# A nanobody against an acidic helix of terpredoxin

A glutamate juts from a short helix of terpredoxin, an iron-sulfur electron carrier from Pseudomonas, in the middle of the site covered by this nanobody. Other acidic side chains lie on the helix and in the nearby loops. Every structure described here, and every gain, loss or tie, was computed rather than measured.

Target sequence: MPRVVFIDEQSGEYAVDAQDGQSLMEVATQNGVPGIVAECGGSCVCATCRIEIEDAWVEIVGEANPDENDLLQSTGEPMTAGTRLSCQVFIDPSMDGLIVRVPLPA

Starting nanobody: EVQLVESGGGLVQPGGSLRLSCAASGGTSKRYAMGWFRQAPGKEREFVAAISVRIGHTAYADSVKGRFTISADNSKNTAYLQMNSLKPEDTAVYYCAKKSYGNPYDWGQGTLVTVSS

Numbering runs sequentially along each chain and follows no antibody scheme. In the starting model that glutamate, target E59, was surrounded by binder R31 and A33 from CDR1 and S52 and R54 from CDR2. CDR3 reached target E63 and D92, while framework F47 rested on target P93 and S94. A script chose the mutations, making each mutant from the running best.

## 1. I55W and Y101D

Binder I55 in CDR2 lay against target A56, and Y101 in CDR3 against target N65. With I55W and Y101D, the nanobody was predicted to bind far less readily than the starting design. It found no reliable placement. The indole may have been too bulky beside the helix, or the aspartate repelled by the acidic surface.

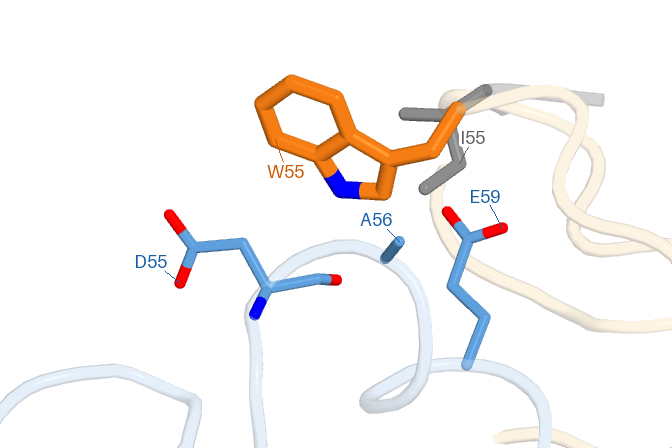
I55W beside target D55, A56 and E59, with the old side chain in gray, the new one in orange and target residues in blue. Here and below, any dashes link polar atoms that lie close in one sampled model; the text goes by what most predictions agree on, which may be fewer bonds.

## 2. Y32K and S100N

Both binder residues were peripheral, Y32 grazing target E59 and S100 grazing target G62 and E63. In simulations, the Y32K and S100N mutant bound far less favorably than the running best. No convincing complex emerged, which the loss of such slight contacts does not explain.

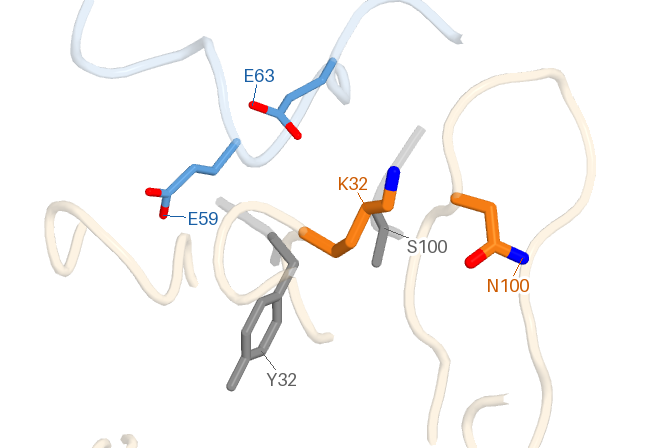
Y32K and S100N near target E59 and E63, with the mutant laid onto the earlier design's pose.

## 3. S52T

S52T added a methyl group to the CDR2 serine that hydrogen-bonded to target E59. The computed result was a large regression, with no well-defined binding position. Threonine keeps the hydroxyl, so the likely trouble was steric: a branched side chain may not fit while aiming that hydroxyl at the carboxylate.

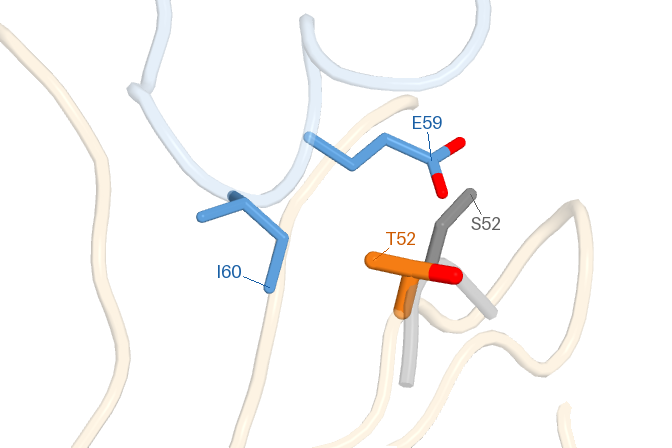
S52T beside target E59 and I60.

## 4. P104E

P104E replaced a CDR3 proline that had no persistent contact with the target. With this mutation the complex was predicted to be more stable, and the mutant became the running best. The glutamate made no lasting contact either, so the interface offers no direct explanation. Removing the proline's backbone constraint may have let CDR3 settle more comfortably.

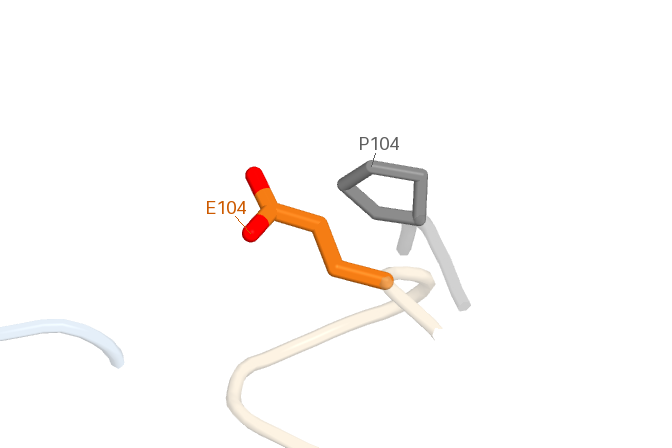
P104E, with no target residue close enough to be drawn.

## 5. A33R and K99H

Binder A33 sat against target E59 and I60. K99, in CDR3, hydrogen-bonded to the backbone of target I60, leaned on V61 and formed a salt bridge with D92. Carrying A33R and K99H, the nanobody was expected to bind far less readily, and it could not be placed with confidence. Arginine probably overfilled the space against the helix, while histidine lacks lysine's reach and dependable charge. Either could have been enough.

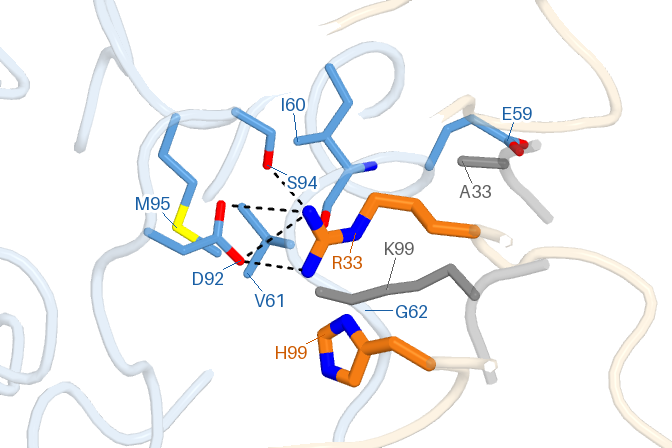
A33R and K99H with target E59 through G62, D92, S94 and M95.

## 6. H57P

Binder H57 in CDR2 rested on target A56 and W57, near the start of the helix. The modelled H57P mutant bound less favorably than the running best. Proline kept both contacts, but its neighbours rearranged. Binder R54 lost its salt bridge and hydrogen bond to target D55, and exchanged packing on E59 for a backbone hydrogen bond. Binder R31 picked up target V58 and the D55 backbone. Proline may have reshaped CDR2 at a cost those gains did not cover.

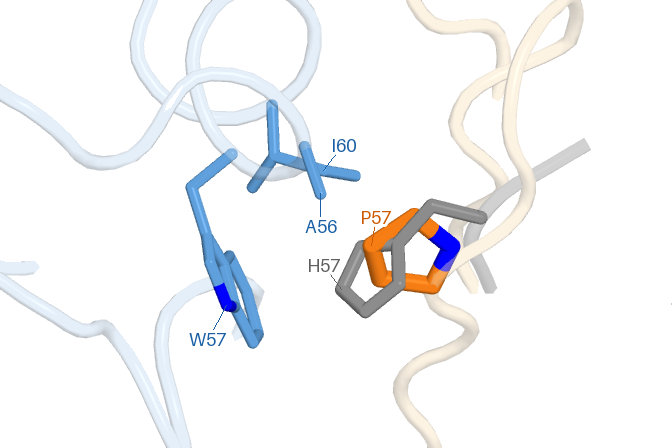
H57P beside target A56, W57 and I60.

## 7. H57I and K99Y

H57I changed the same histidine over target A56 and W57, and K99Y removed the lysine linking the target's I60 backbone to D92. The prediction was a steep step down from the running best, without a dependable pose. A neutral, rigid tyrosine cannot reproduce the lysine's salt bridge, which makes it a plausible cause, although the isoleucine may have contributed.

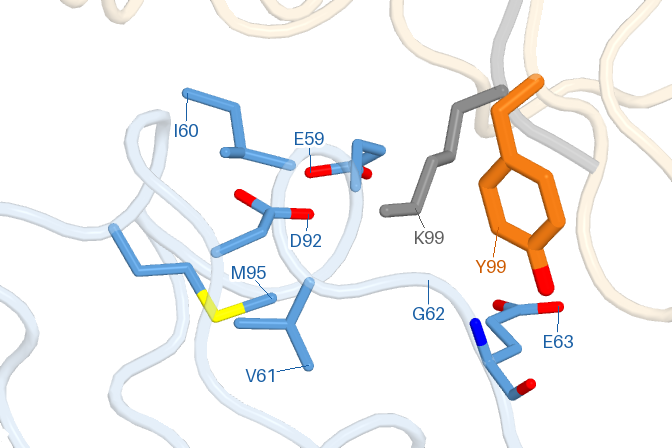
K99Y near target E59 through E63, D92 and M95, with the mutant laid onto the earlier design's pose.

## 8. R54N

Binder R54 formed salt bridges with target D55 and E59, hydrogen-bonded to the D55 backbone and lay along E59. With R54N, the complex was computed to be about as stable as before, and the mutation was not kept. The asparagine stayed against E59 and hydrogen-bonded to it through both side chain and backbone, and the backbone of binder V53 joined in. These neutral hydrogen bonds apparently made up for the lost charge pairing.

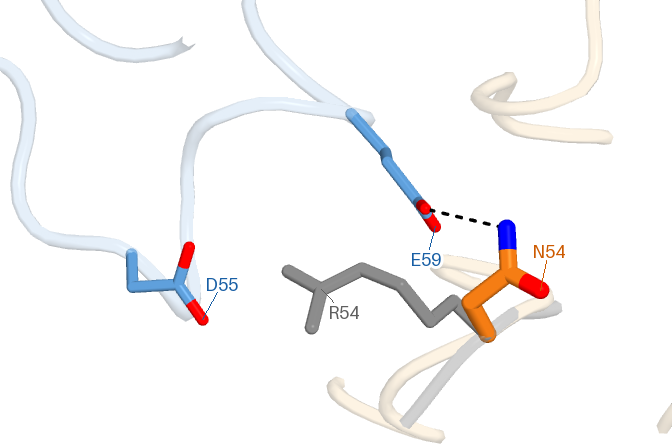
R54N beside target D55 and E59.

## 9. Y32R and S100T

Binder Y32 only brushed target E59, and S100 only brushed target G62 and E63. Given Y32R and S100T, the nanobody was predicted to bind far less readily. T100 remained marginal, while R32 gained a salt bridge with target E63. However, binder R31 and R54 both lost their salt bridges to target E59, even as A33 and S52 added contacts with the helix. The new ion pair seems to have come at the expense of a better arrangement around the central glutamate.

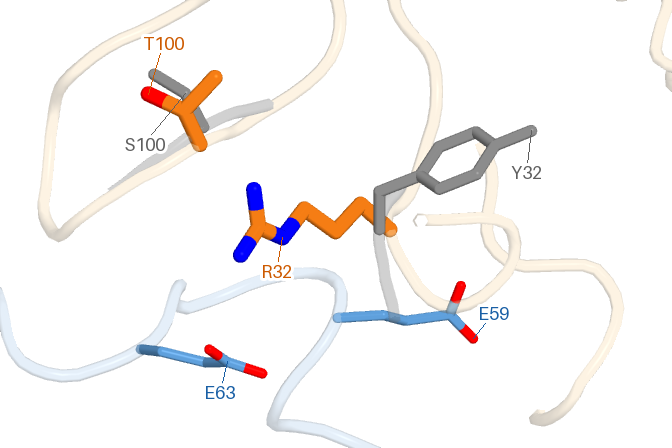
Y32R and S100T beside target E59 and E63.

## 10. R31W and T58I

Binder R31 paired with target D55, E59 and E63 and also touched A81, whereas T58 in CDR2 scarcely reached target I60. In simulations, the R31W and T58I mutant bound far less favorably and had no clear docking position. Taking a positive charge out of that cluster of carboxylates is the likelier cause, though neither mutation was tried alone.

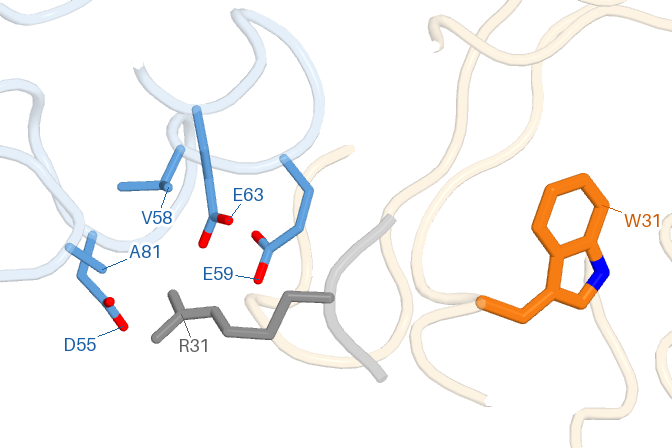
R31W among target D55, V58, E59, E63 and A81, with the mutant laid onto the earlier design's pose.

## 11. R54G

R54G removed the CDR2 side chain that spanned target D55 and E59. This was a computed setback relative to the running best. Glycine held no steady contact, and extra packing by binder R31 and S52 did not make up the difference. Since asparagine had been tolerated, the position probably needs a side chain able to engage E59, charged or not. Glycine may also have loosened the loop.

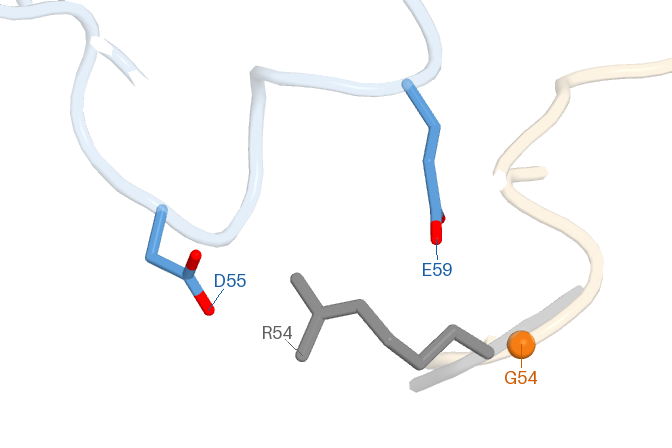
R54G beside target D55 and E59.

## 12. S100T and Y105R

In the running best, binder S100 skimmed target G62 and E63, and Y105 made only glancing contact with target D92 and S94. Once the nanobody acquired S100T and Y105R, the complex was predicted to be more stable, and both were carried forward with P104E.

R105 formed a salt bridge with target D92 and a hydrogen bond to S94. T100 made a backbone-to-backbone hydrogen bond with target E63, and binder N103 reached the backbone of target Q88. Arginine suits this acidic, polar loop, and the branched threonine may have steadied the CDR3 backbone, but the credit cannot be divided. The result also suggests that Y32R was the main liability in mutant 9.

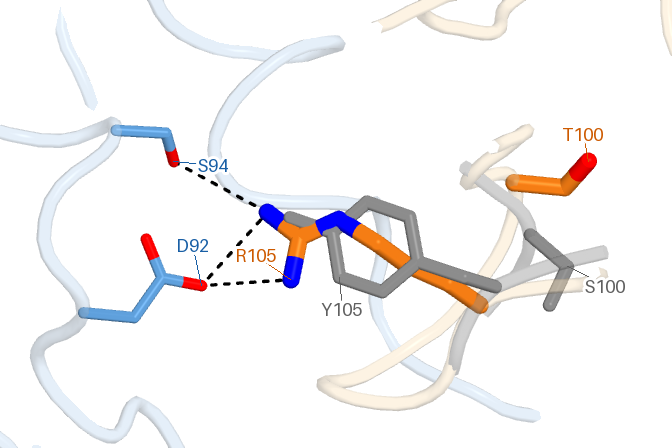
Y105R and S100T, shown with target D92 and S94.

## 13. Y101R and R105Y

Y101R replaced the binder ring lying on target E63 and N65, while R105Y took back the arginine bonded to target D92 and S94. So altered, the nanobody was expected to bind less readily. R101 hardly touched target E63, A64 and N65, the restored Y105 was marginal again, and binder N103 lost its bond to target Q88. Both positions gave up contacts, which suggests that a positive charge helps only where it can meet a partner.

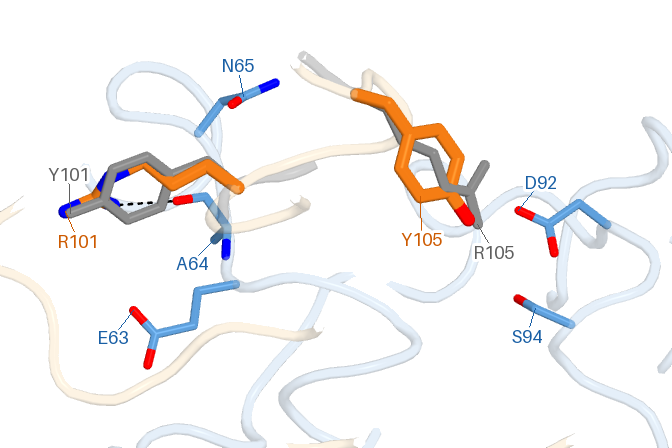
Y101R and R105Y with target E63, A64, N65, D92 and S94.

## 14. Y32M

Y32M changed only the CDR1 tyrosine at the fringe of target E59. The modelled mutant bound far less favorably than the running best. Methionine touched E59 just as lightly, but over in CDR3, T100 lost its backbone bond with target E63 and N103 its bond to target Q88. The tyrosine may therefore support the binding loops from within the nanobody, which would also fit the poor showing of the mutants with lysine or arginine here.

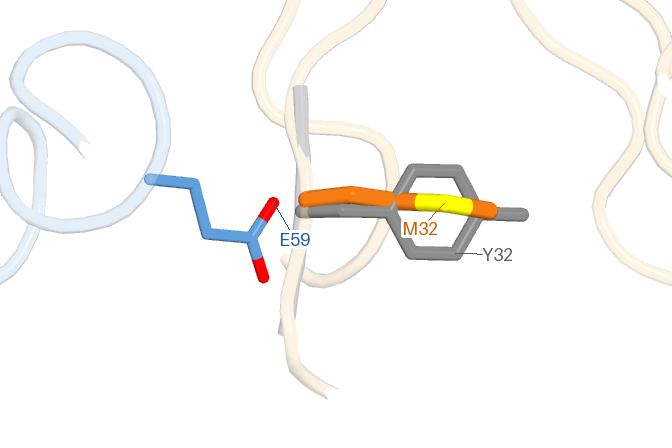
Y32M beside target E59.

## 15. A33K and T100E

Binder A33 was tucked against target E59 and I60, and the T100 backbone was bonded to that of target E63. Together, A33K and T100E gave a large predicted regression, with no trustworthy pose. Lysine probably crowded the helix, as suspected for arginine at this position, and the new glutamate may have been repelled by target E63.

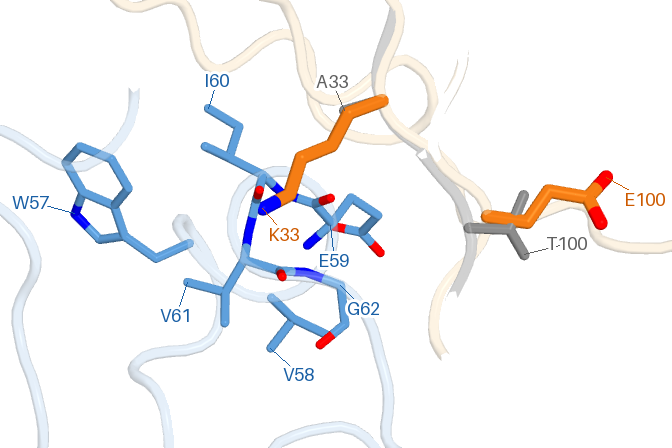
A33K and T100E with target W57 through G62, the mutant laid onto the earlier design's pose.

## 16. K99R and N103P

By now binder K99 hydrogen-bonded to the backbone of target I60 and V61, lay against V61 and G62, and paired with D92. Binder N103 bonded to the backbone of target Q88 and F90 and rested on F90. With K99R and N103P, the complex was computed to be more stable, and this mutant became the running best.

R99 kept the I60 hydrogen bond, the G62 packing and the D92 salt bridge, while P103 had no sustained target contact. The contacts alone thus do not explain the gain. The broad guanidinium group may bridge the helix end and D92 with better geometry, or proline may stiffen CDR3 in a useful shape.

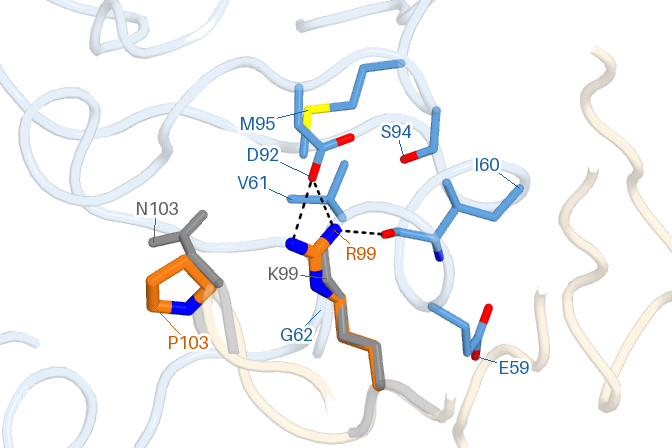
K99R and N103P with target E59 through G62, D92, S94 and M95.

## 17. S52R

S52R put a long, positive side chain in place of the binder serine bonded to target E59. The nanobody was then predicted to bind far less readily, and no credible complex formed. Taken with S52T, this points to a space too tight for a larger residue, even one whose charge complements the glutamate.

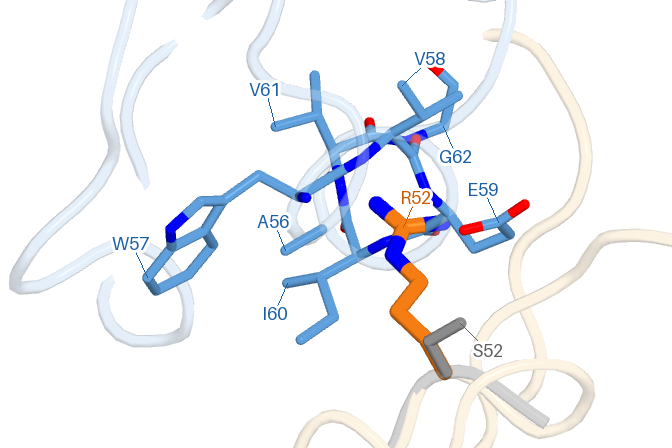
S52R against target A56 through G62, with the mutant laid onto the earlier design's pose.

## 18. A33S

A33S added a hydroxyl to the binder alanine that met target E59 and I60. In simulations the mutant bound about as favorably as the running best, so alanine stayed. Serine preserved the packing and added a hydrogen bond to the E59 backbone, which perhaps only repaid the cost of taking the hydroxyl out of water. Small size appears to be what matters here.

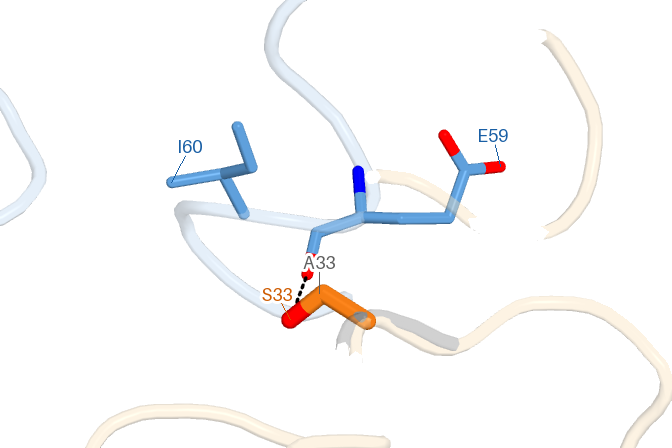
A33S beside target E59 and I60.

## The final design and what the target favors

The best design overall was mutant 16, carrying K99R, S100T, N103P, P104E and Y105R, all in CDR3. It was predicted to bind far better than the starting nanobody, and its interface was modelled with confidence.

Final nanobody: EVQLVESGGGLVQPGGSLRLSCAASGGTSKRYAMGWFRQAPGKEREFVAAISVRIGHTAYADSVKGRFTISADNSKNTAYLQMNSLKPEDTAVYYCAKRTYGPERDWGQGTLVTVSS

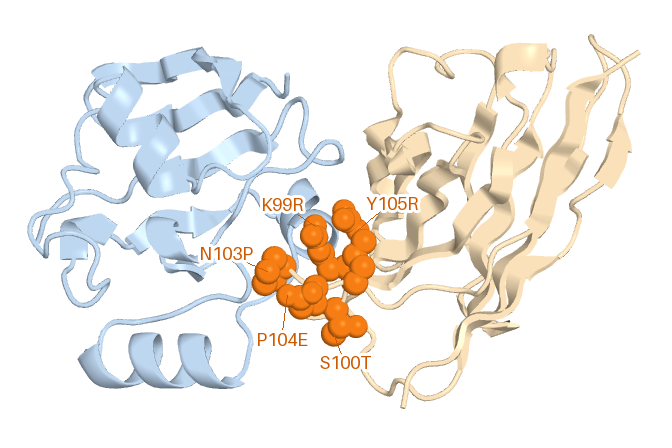
The whole final complex, with the target in pale blue, the binder in pale orange and the side chains that differ from the start as orange spheres.

The predictions favor positive side chains placed where they can reach the target's carboxylates: binder R31 among target D55, E59 and E63, binder R99 between the helix end and target D92, and binder R105 at target D92 and S94. Close against target E59 they favor small residues, with serine at binder position 52 and alanine or serine at 33. Position 54 can hold that glutamate with either arginine or asparagine.

They also favor a CDR3 whose backbone meets target E63 at binder T100 and G102, with Y101 lying over target E63 and N65, and they favor keeping binder Y32 despite its slight contact. Binder F47, I55 and H57 supplied the surrounding packing, although F47 was never varied.

On these predictions, the things to avoid are extra bulk at binder position 52, glycine at 54 and proline at 57. Less certainly, because they came only in paired mutations, the same holds for long side chains at 33, aromatic rings at 31 or 99, and acids at 100 or 101. Acidic as this site is, the models favored added positive charge only where it appeared to fit without disturbing the contacts already there.